# Substitutions in a minibinder against a thioredoxin domain-containing protein

The target is a thioredoxin domain-containing protein from Eubacteriales, possibly one domain of it.

Target sequence: MRENPLVIALFSDLECNVCLAITPELEVFSEKYKQAKFVTADVEVIKSLVGEYMVFVYPTIIIFAEGKETKRFERVFSMDDIEASIDRYHSLIFE

Starting binder: SDKELEERKQKMKDLVKEMVKKMNFRPINGGGLEADVTVIEGLALKVIEKMGVSEEEQEILEKVVRPLAKKLIKEKLAAQNN

The two are predicted to dock like this:
């Protein structure tokens, strides 16, 4: 098992006001799912580098399970749906 | 071909380097180095997946990513502490 087998990343930029509302909710999730790692990543300056293969819209949340992207939530999503996905992957990995 | 594989390896190295250089990570719950490595690795693996290479070449390219990301992130963090 990887040292950090479940990572949840919020991808944001400086203009993402909605990301400011999301971060506190991810902090609450991090207290519940202590074996998972939660990070924010500012990727605005690299959009052109990855744009050939993937497009980032903001906000985007990606769940990485065992080093691989397994779920992606883009632009408009409910935090309940995110928590349900986190709970599912947390159970699959740690239980 | 071997030449095409080496070109793809170099492209992946350049991509990882730019991600480490330009991405800023803020942990929410004590994430640190290994969480940052996981994110960069995961993005790079998605790029490899979309390259449309053979499964054998995909495995070869994937083996380049994590050691390089870990090395470069450590170097970045060390430079910030100086």
């Amino acid at each position: 098992m990887r040292e950090n087998p479940l990572v949840i990343a919020l991808f944001s930029d400086l203009e993402c006001n909605v990301c400011l509302a999301i971060t506190p909710e991810l902090e609450v999730f991090s207290e519940k799912y202590k074996q998972a790692k939660f990070v924010t990543a500012d990727v605005e300056v690299i959009k052109s580098l990855v744009g050939e293969y993937m497009v980032f819209v903001y906000p985007t949340i990606i769940i990485f399970a065992e080093g691989k992207e397994t779920k992606r939530f883009e632009r408009v999503f409910s935090m309940d749906d995110i928590e349900a996905s986190i709970d599912r992957y947390h159970s699959l990995i740690f239980e | 071909s071997d030449k095409e594989l080496e070109e793809r390896k170099q492209k992946m190295k350049d991509l990882v380097k730019e991600m480490v250089k330009k991405m800023n990570f803020r942990p929410i719950n004590g994430g640190g180095l290994e969480a940052d490595v996981t994110v960069i690795e995961g993005l790079a693996l998605k790029v490899i997946e979309k390259m449309g290479v053979s499964e054998e070449e995909q495995e070869i390219l994937e083996k380049v990513v994590r050691p390089l990301a870990k090395k470069l992130i450590k170097e970045k963090l060390a430079a910030q502490n100086n």

All structures and binding changes here are computed from predicted interfaces, not measured.

## N29H and A35Y

N29H with A35Y gives a large predicted loss, and the complex cannot be modelled reliably. In the starting design, binder loop residue N29 hydrogen-bonds to the backbone of target A36 and F38, while binder A35 rests against target K37. Rings may be too bulky for these sites, though either substitution could be responsible.

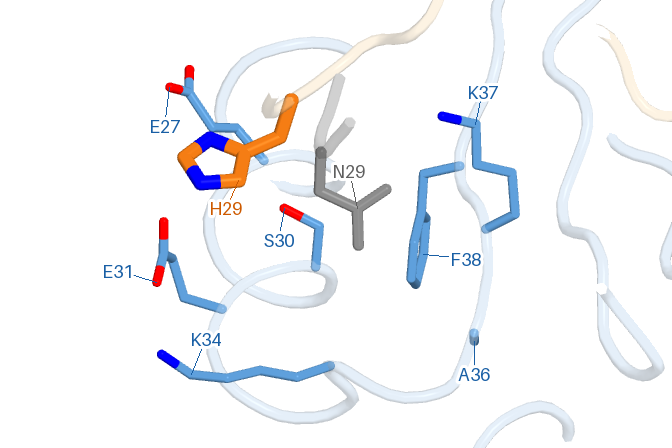
N29H near target S30, A36, K37 and F38, with the old side chain gray, the new one orange and target residues blue. Each close-up shows one of several predicted models, with close polar atoms joined by dashes; the text follows the consensus of the predictions, so the two can differ.

## E34Q and T38L

The candidate carrying E34Q and T38L scores level with the incumbent and is not kept. In the binder's second helix, Q34 removes a like-charge pairing with target E3 and hydrogen-bonds to target N4. Binder L38 still meets target V7 but trades F64 for N4 and E66. Binder E41 loses its salt bridge to target R2, so gains and losses may cancel.

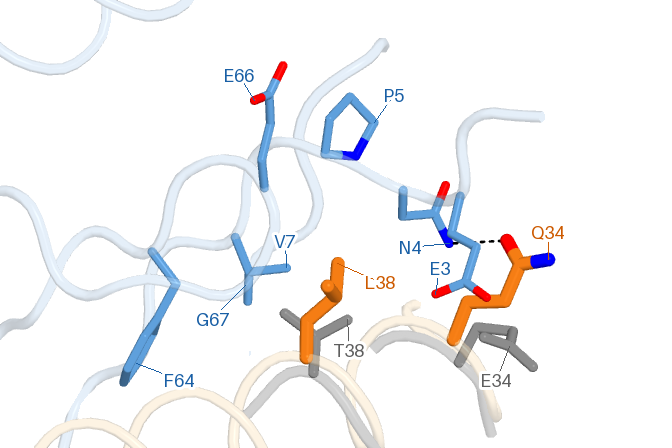
T38L and E34Q beside target E3, N4, V7, F64 and E66.

## R26E, G30P and L45I

With R26E, G30P and L45I, the candidate is expected to be a weaker binder. Binder strand position 26 keeps its backbone pairing with target T40 but loses the side-chain hydrogen bond, and binder I45 gives up the contact leucine made with target K68. Proline adds no contact and may constrain the binder's loop. The three effects cannot be separated.

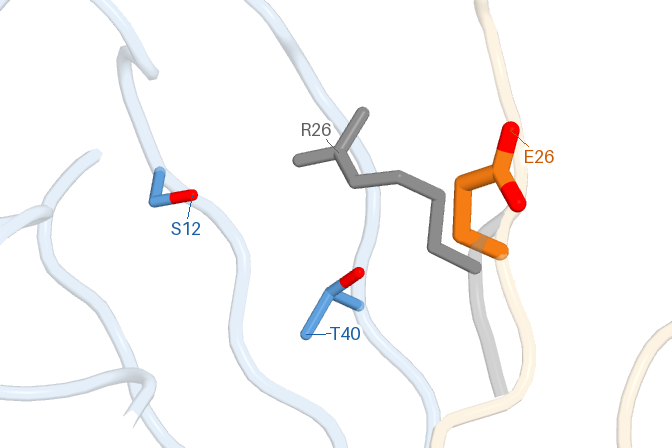
R26E beside target S12 and T40.

## G30N, E34Y and V39L

G30N, E34Y and V39L together are far inferior by the score, leaving no dependable model of the complex. Binder V39 sits against target F11 and F64, where leucine may crowd the aromatic rings. Replacing a flexible loop glycine or putting tyrosine beside target E3 and N4 could also be at fault.

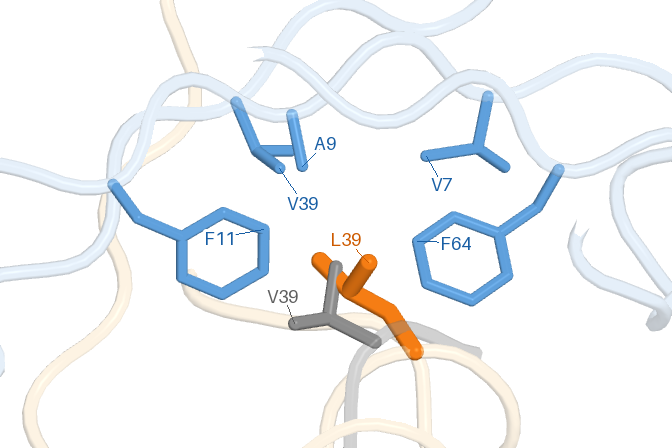
V39L among target V7, A9, F11 and F64.

## R26S and G42S

R26S with G42S leaves predicted binding essentially unchanged, and the incumbent stays. Binder S26 retains only the backbone pairing with target T40, which suggests that arginine's side-chain bond is dispensable. In the second helix, binder S42 reaches target F64, but binder V39 loses that ring and binder L43 loses target F11.

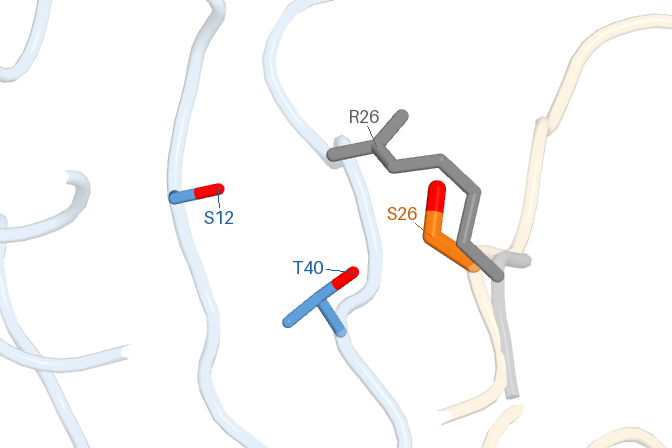
R26S with target S12 and T40.

## K22M and N24W

A predicted loss follows K22M and N24W. Binder M22 touches target V45 as lysine did. Binder W24 keeps the backbone bond to target D42 and spreads over A41, V45 and I46. However, the binder shifts, separating its M23 from target I46 and its T38 from target V7. Accommodating the indole plausibly disturbs the fit elsewhere.

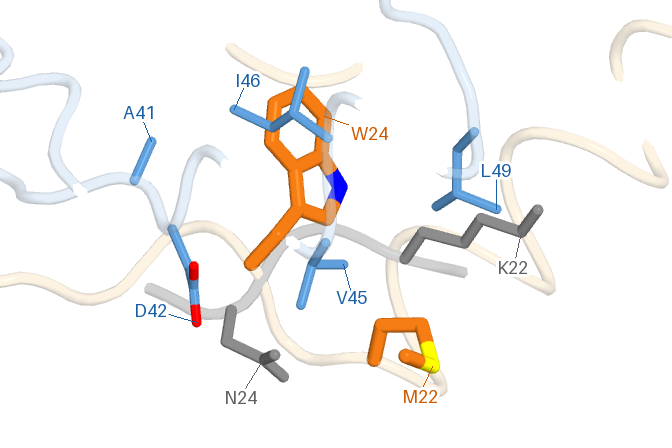
N24W and K22M near target A41, D42, V45 and I46.

## E41P, K46F and K50R

The combination of E41P, K46F and K50R, all in the binder's second helix, is inferior by the score. Proline forfeits the salt bridge to target R2 and may distort the helix. Binder F46 moves from target M54 and E69 to I62 and R72. Binder R50 leaves target Y53 for a salt bridge with E74, which also places it near the like-charged R72.

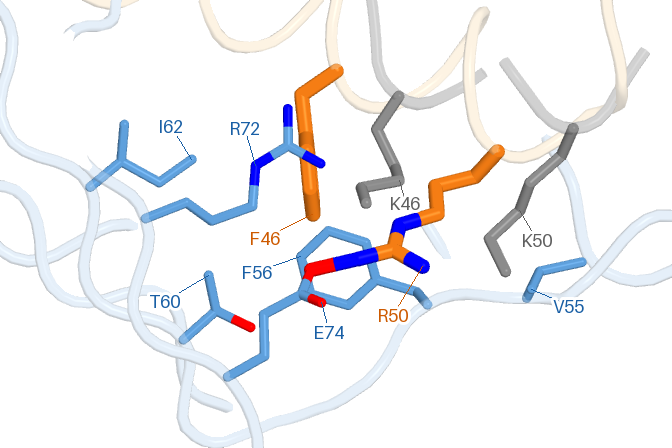
K46F and K50R near target I62, R72 and E74, with the old binder laid onto the new pose.

## E18W and N29L

E18W with N29L is expected to be a much weaker binder, and its placement is uncertain. Tryptophan adds bulk where the binder's first helix meets target L49. Leucine cannot make binder N29's side-chain hydrogen bonds to the target backbone. Both replacements of N29 accompany large losses, suggesting that the small amide matters, although neither is tested alone.

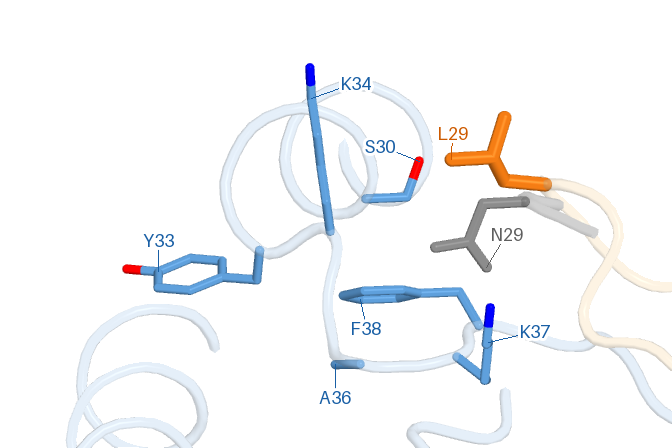
N29L near target S30, A36, K37 and F38.

## R26I and L45E

For R26I and L45E the predicted loss is large, with no trustworthy bound structure. Isoleucine removes the polar side chain beside target T40, and glutamate replaces the leucine lying against target K68. Isoleucine usually suits a strand and glutamate could pair with lysine, so the earlier contacts offer no clear explanation.

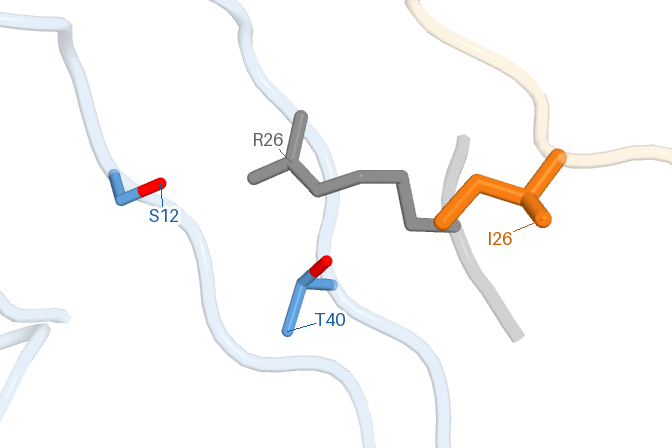
R26I near target S12 and T40, with the variant laid onto the earlier design's pose.

## K22N and E34D

K22N with E34D brings a predicted gain and becomes the incumbent. Binder N22 preserves the contact with target V45. Binder D34 remains near the like-charged target E3, but now hydrogen-bonds to the backbone of E3 and N4 and to the N4 side chain. The shorter acid seems well placed to engage the target's N-terminal segment. Meanwhile, binder N29 exchanges its bonds to the target backbone for one to target S30.

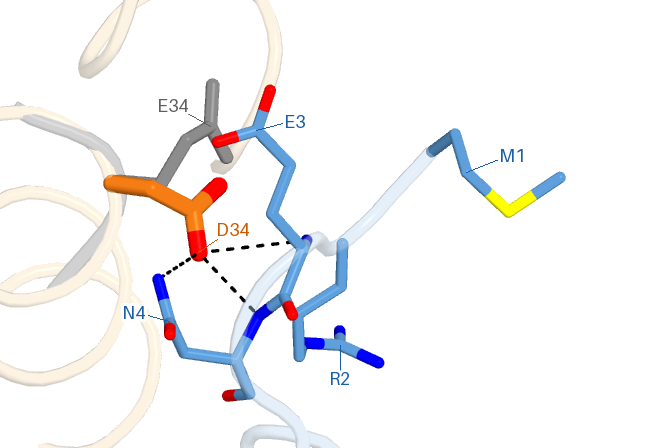
E34D beside target M1, R2, E3 and N4.

## N24K and D34E

Introducing N24K and D34E makes the candidate far inferior by the score. Binder K24 still pairs with the backbone of target D42, but binder E34 loses aspartate's hydrogen bonds and only grazes target N4. Losing that attachment is a plausible cause, though lysine may contribute.

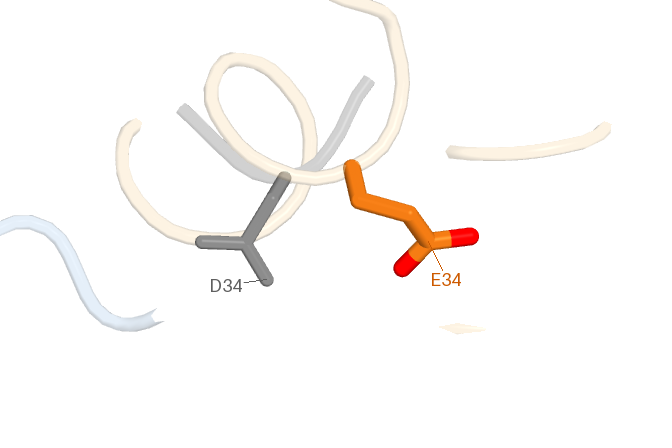
D34E with the old binder laid onto the new pose and no target residue close enough to be drawn.

## L33E and D34E

L33E with D34E yields a predicted loss. Binder position 33 makes no lasting target contact with either side chain. Binder E34 lies against target E3 and N4, keeping the charge repulsion without the hydrogen bonds. This again suggests that the acid's length matters.

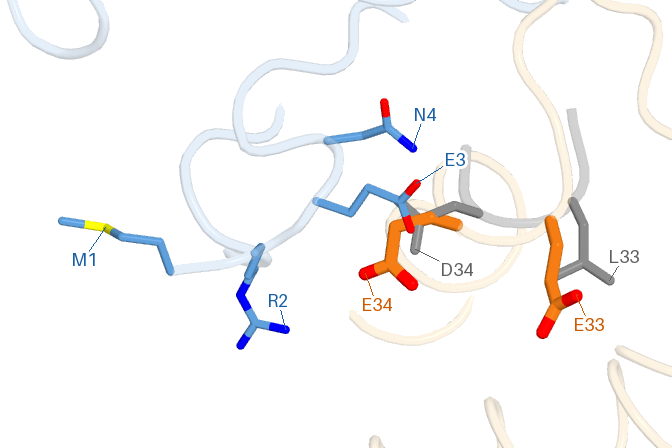
D34E and L33E near target R2, E3 and N4.

## R26K, P27S and E41V

R26K, P27S and E41V produce a candidate that is superior by the score, and all are carried forward. Locally, little is gained: binder K26 keeps the backbone pairing with target T40, binder S27 only brushes target F38 and V39, and binder V41 loses the salt bridge to target R2.

Elsewhere, binder M19 reaches target M54, binder M23 moves from target I46 to F56, and binder N22 leaves target V45 to form a backbone bond with E44. Removing proline may let the binder's strand settle differently, but no substitution is isolated.

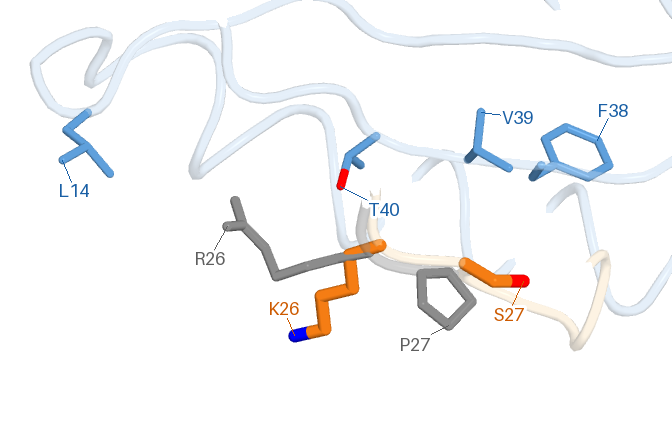
R26K and P27S alongside target F38, V39 and T40.

## N24K and A44G

The N24K and A44G candidate is expected to bind more weakly. Lysine loses binder N24's hydrogen bond to target E44, and the recently gained contacts of binder M19, N22 and M23 disappear. Binder position 44 stays clear of the target, but glycine could loosen the second helix.

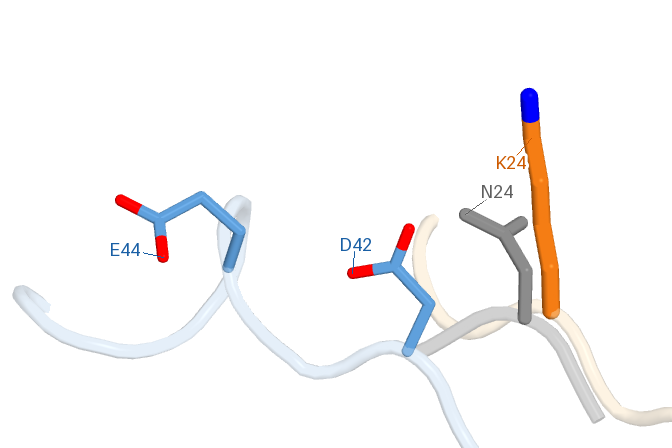
N24K beside target D42 and E44.

## K11L and N24K

K11L with N24K gives neither a predicted gain nor a loss, so the incumbent stands. In the first helix, binder L11 adds target Y53 to its contact with L49. Binder K24 here replaces the hydrogen bond to target E44 with a salt bridge. Lysine is therefore tolerated in this setting, though the leucine may offset a cost.

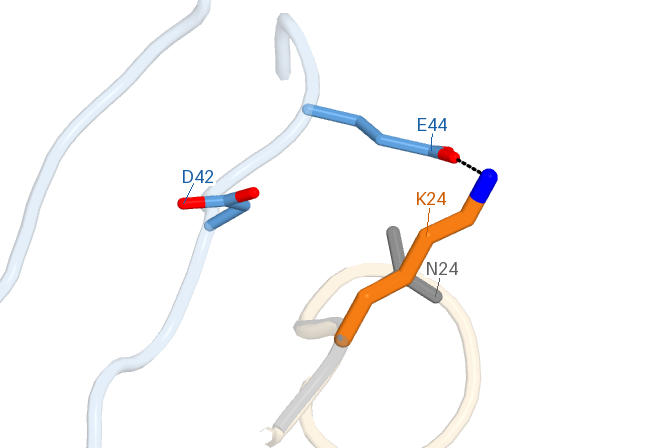
N24K with target D42 and E44.

## N24K and G31Q

Pairing N24K with G31Q causes a large predicted loss. Binder K24 forms no salt bridge with target E44, and binder M19, N22 and M23 again lose their contacts with target M54, E44 and F56. Binder Q31 lacks even glycine's marginal contact with target N4 and K37. The loop may need glycine's conformational freedom.

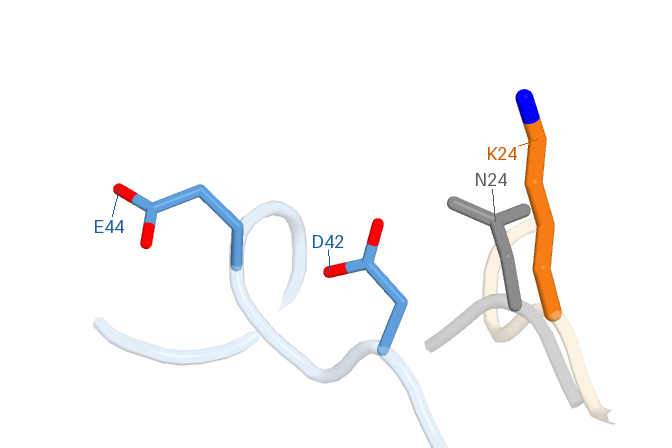
N24K near target D42 and E44.

## D34E and E57D

By the score, D34E with E57D is inferior. Binder position 57, in the third helix, stays away from the target. The incumbent's D34 now only skims target N4, so lost local hydrogen bonds cannot explain this result. Binder E34 reaches target R2 and E3, while binder L15, M19 and N22 lose target V50, M54 and E44, respectively. The longer side chain may alter the overall seating.

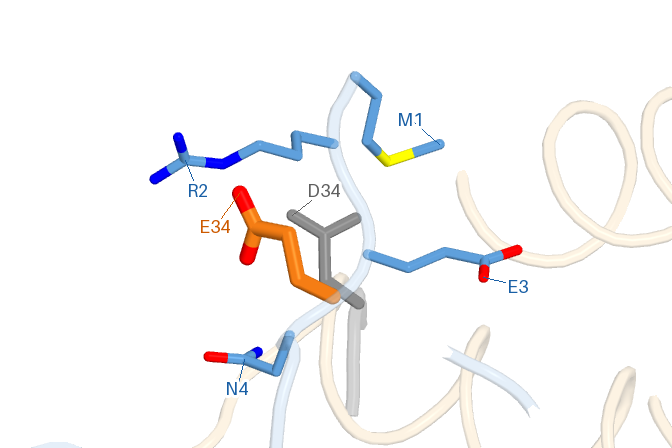
D34E near target R2, E3 and N4.

## N24K and D34E

On the present incumbent, N24K with D34E is expected to be a much weaker binder. Binder K24 loses the bond to target E44, and binder E34 touches target N4 without hydrogen-bonding. Binder L15, M19 and N22 again lose their hold on target V50, M54 and E44, which a new salt bridge from binder K11 to target E52 apparently cannot offset.

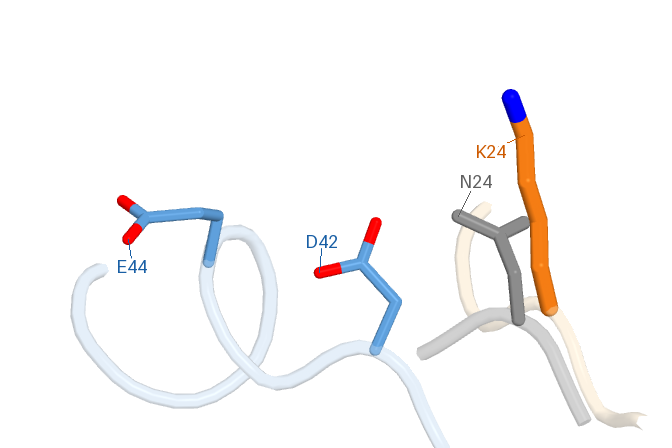
N24K next to target D42 and E44.

## N22R and T38Y

N22R and T38Y lead to a large predicted loss. Binder R22 abandons the backbone bond with target E44 for contacts with S48 and L49. Binder Y38 extends beyond target V7 to P5, E66 and G67, while binder L15, M19 and M23 lose target V50, M54 and F56. Either larger side chain could be displacing the binder.

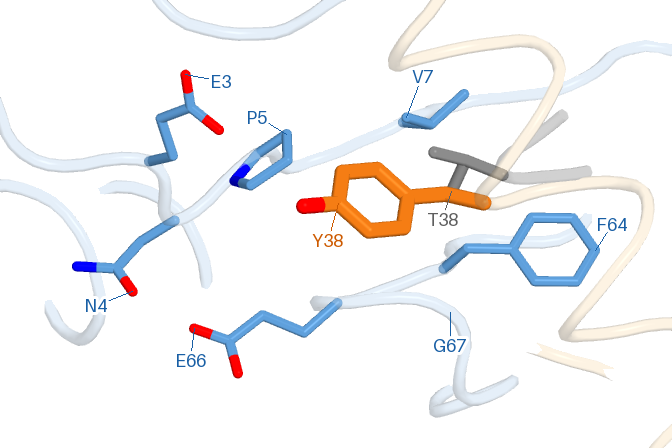
T38Y among target P5, V7, E66 and G67.

## What this target wants from a binder

The best design carries K22N, R26K, P27S, E34D and E41V. It is far superior to the start by the score, and its interface is predicted with confidence.

Final binder: SDKELEERKQKMKDLVKEMVKNMNFKSINGGGLDADVTVIVGLALKVIEKMGVSEEEQEILEKVVRPLAKKLIKEKLAAQNN

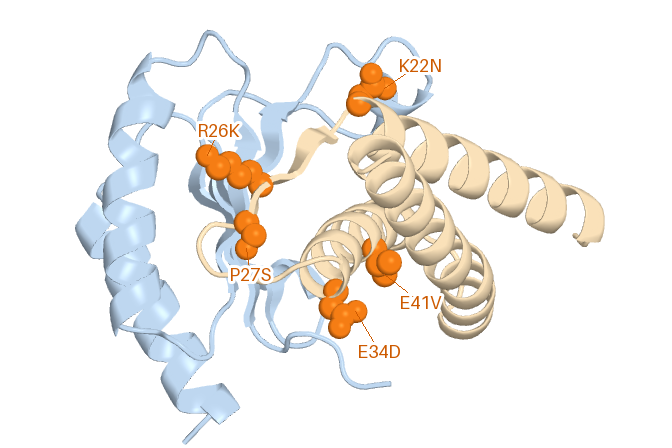
The whole final complex, with the target pale blue, the binder pale orange and side chains that differ from the start as orange spheres.

The predictions favor backbone pairing along the target's strand from F38 to E44, supplied by binder I28, K26, N24 and N22. Asparagine suits positions 22 and 24, with N24 also bonding to target E44. Lysine or serine appears acceptable at 26, and serine is preferred to proline at 27 in the combination tested. Binder I28 also covers target L26 and E27, while N29 offers a small amide to the backbone of target A36 and F38.

They also favor aliphatic side chains over the target's hydrophobic surface. Binder M23, V39 and L43 gather around target F11, with F56 and F64 alongside. Binder L15, M19 and V47 meet target M54, and the compact T38 lies against target V7. Near the target's N-terminus, aspartate is preferred to glutamate at binder position 34, although its hydrogen bonds do not persist in the final model.

Because substitutions come in groups, the cautions are inferences. The predictions argue against replacing binder N29 or the loop glycines, putting large aromatics at 24 or 38, and introducing proline or glycine into the second helix. Lysine at 24 is tolerated only in the candidate where it forms a salt bridge with target E44. Extra contacts are unlikely to help if they cost the strand pairing or the hydrophobic fit.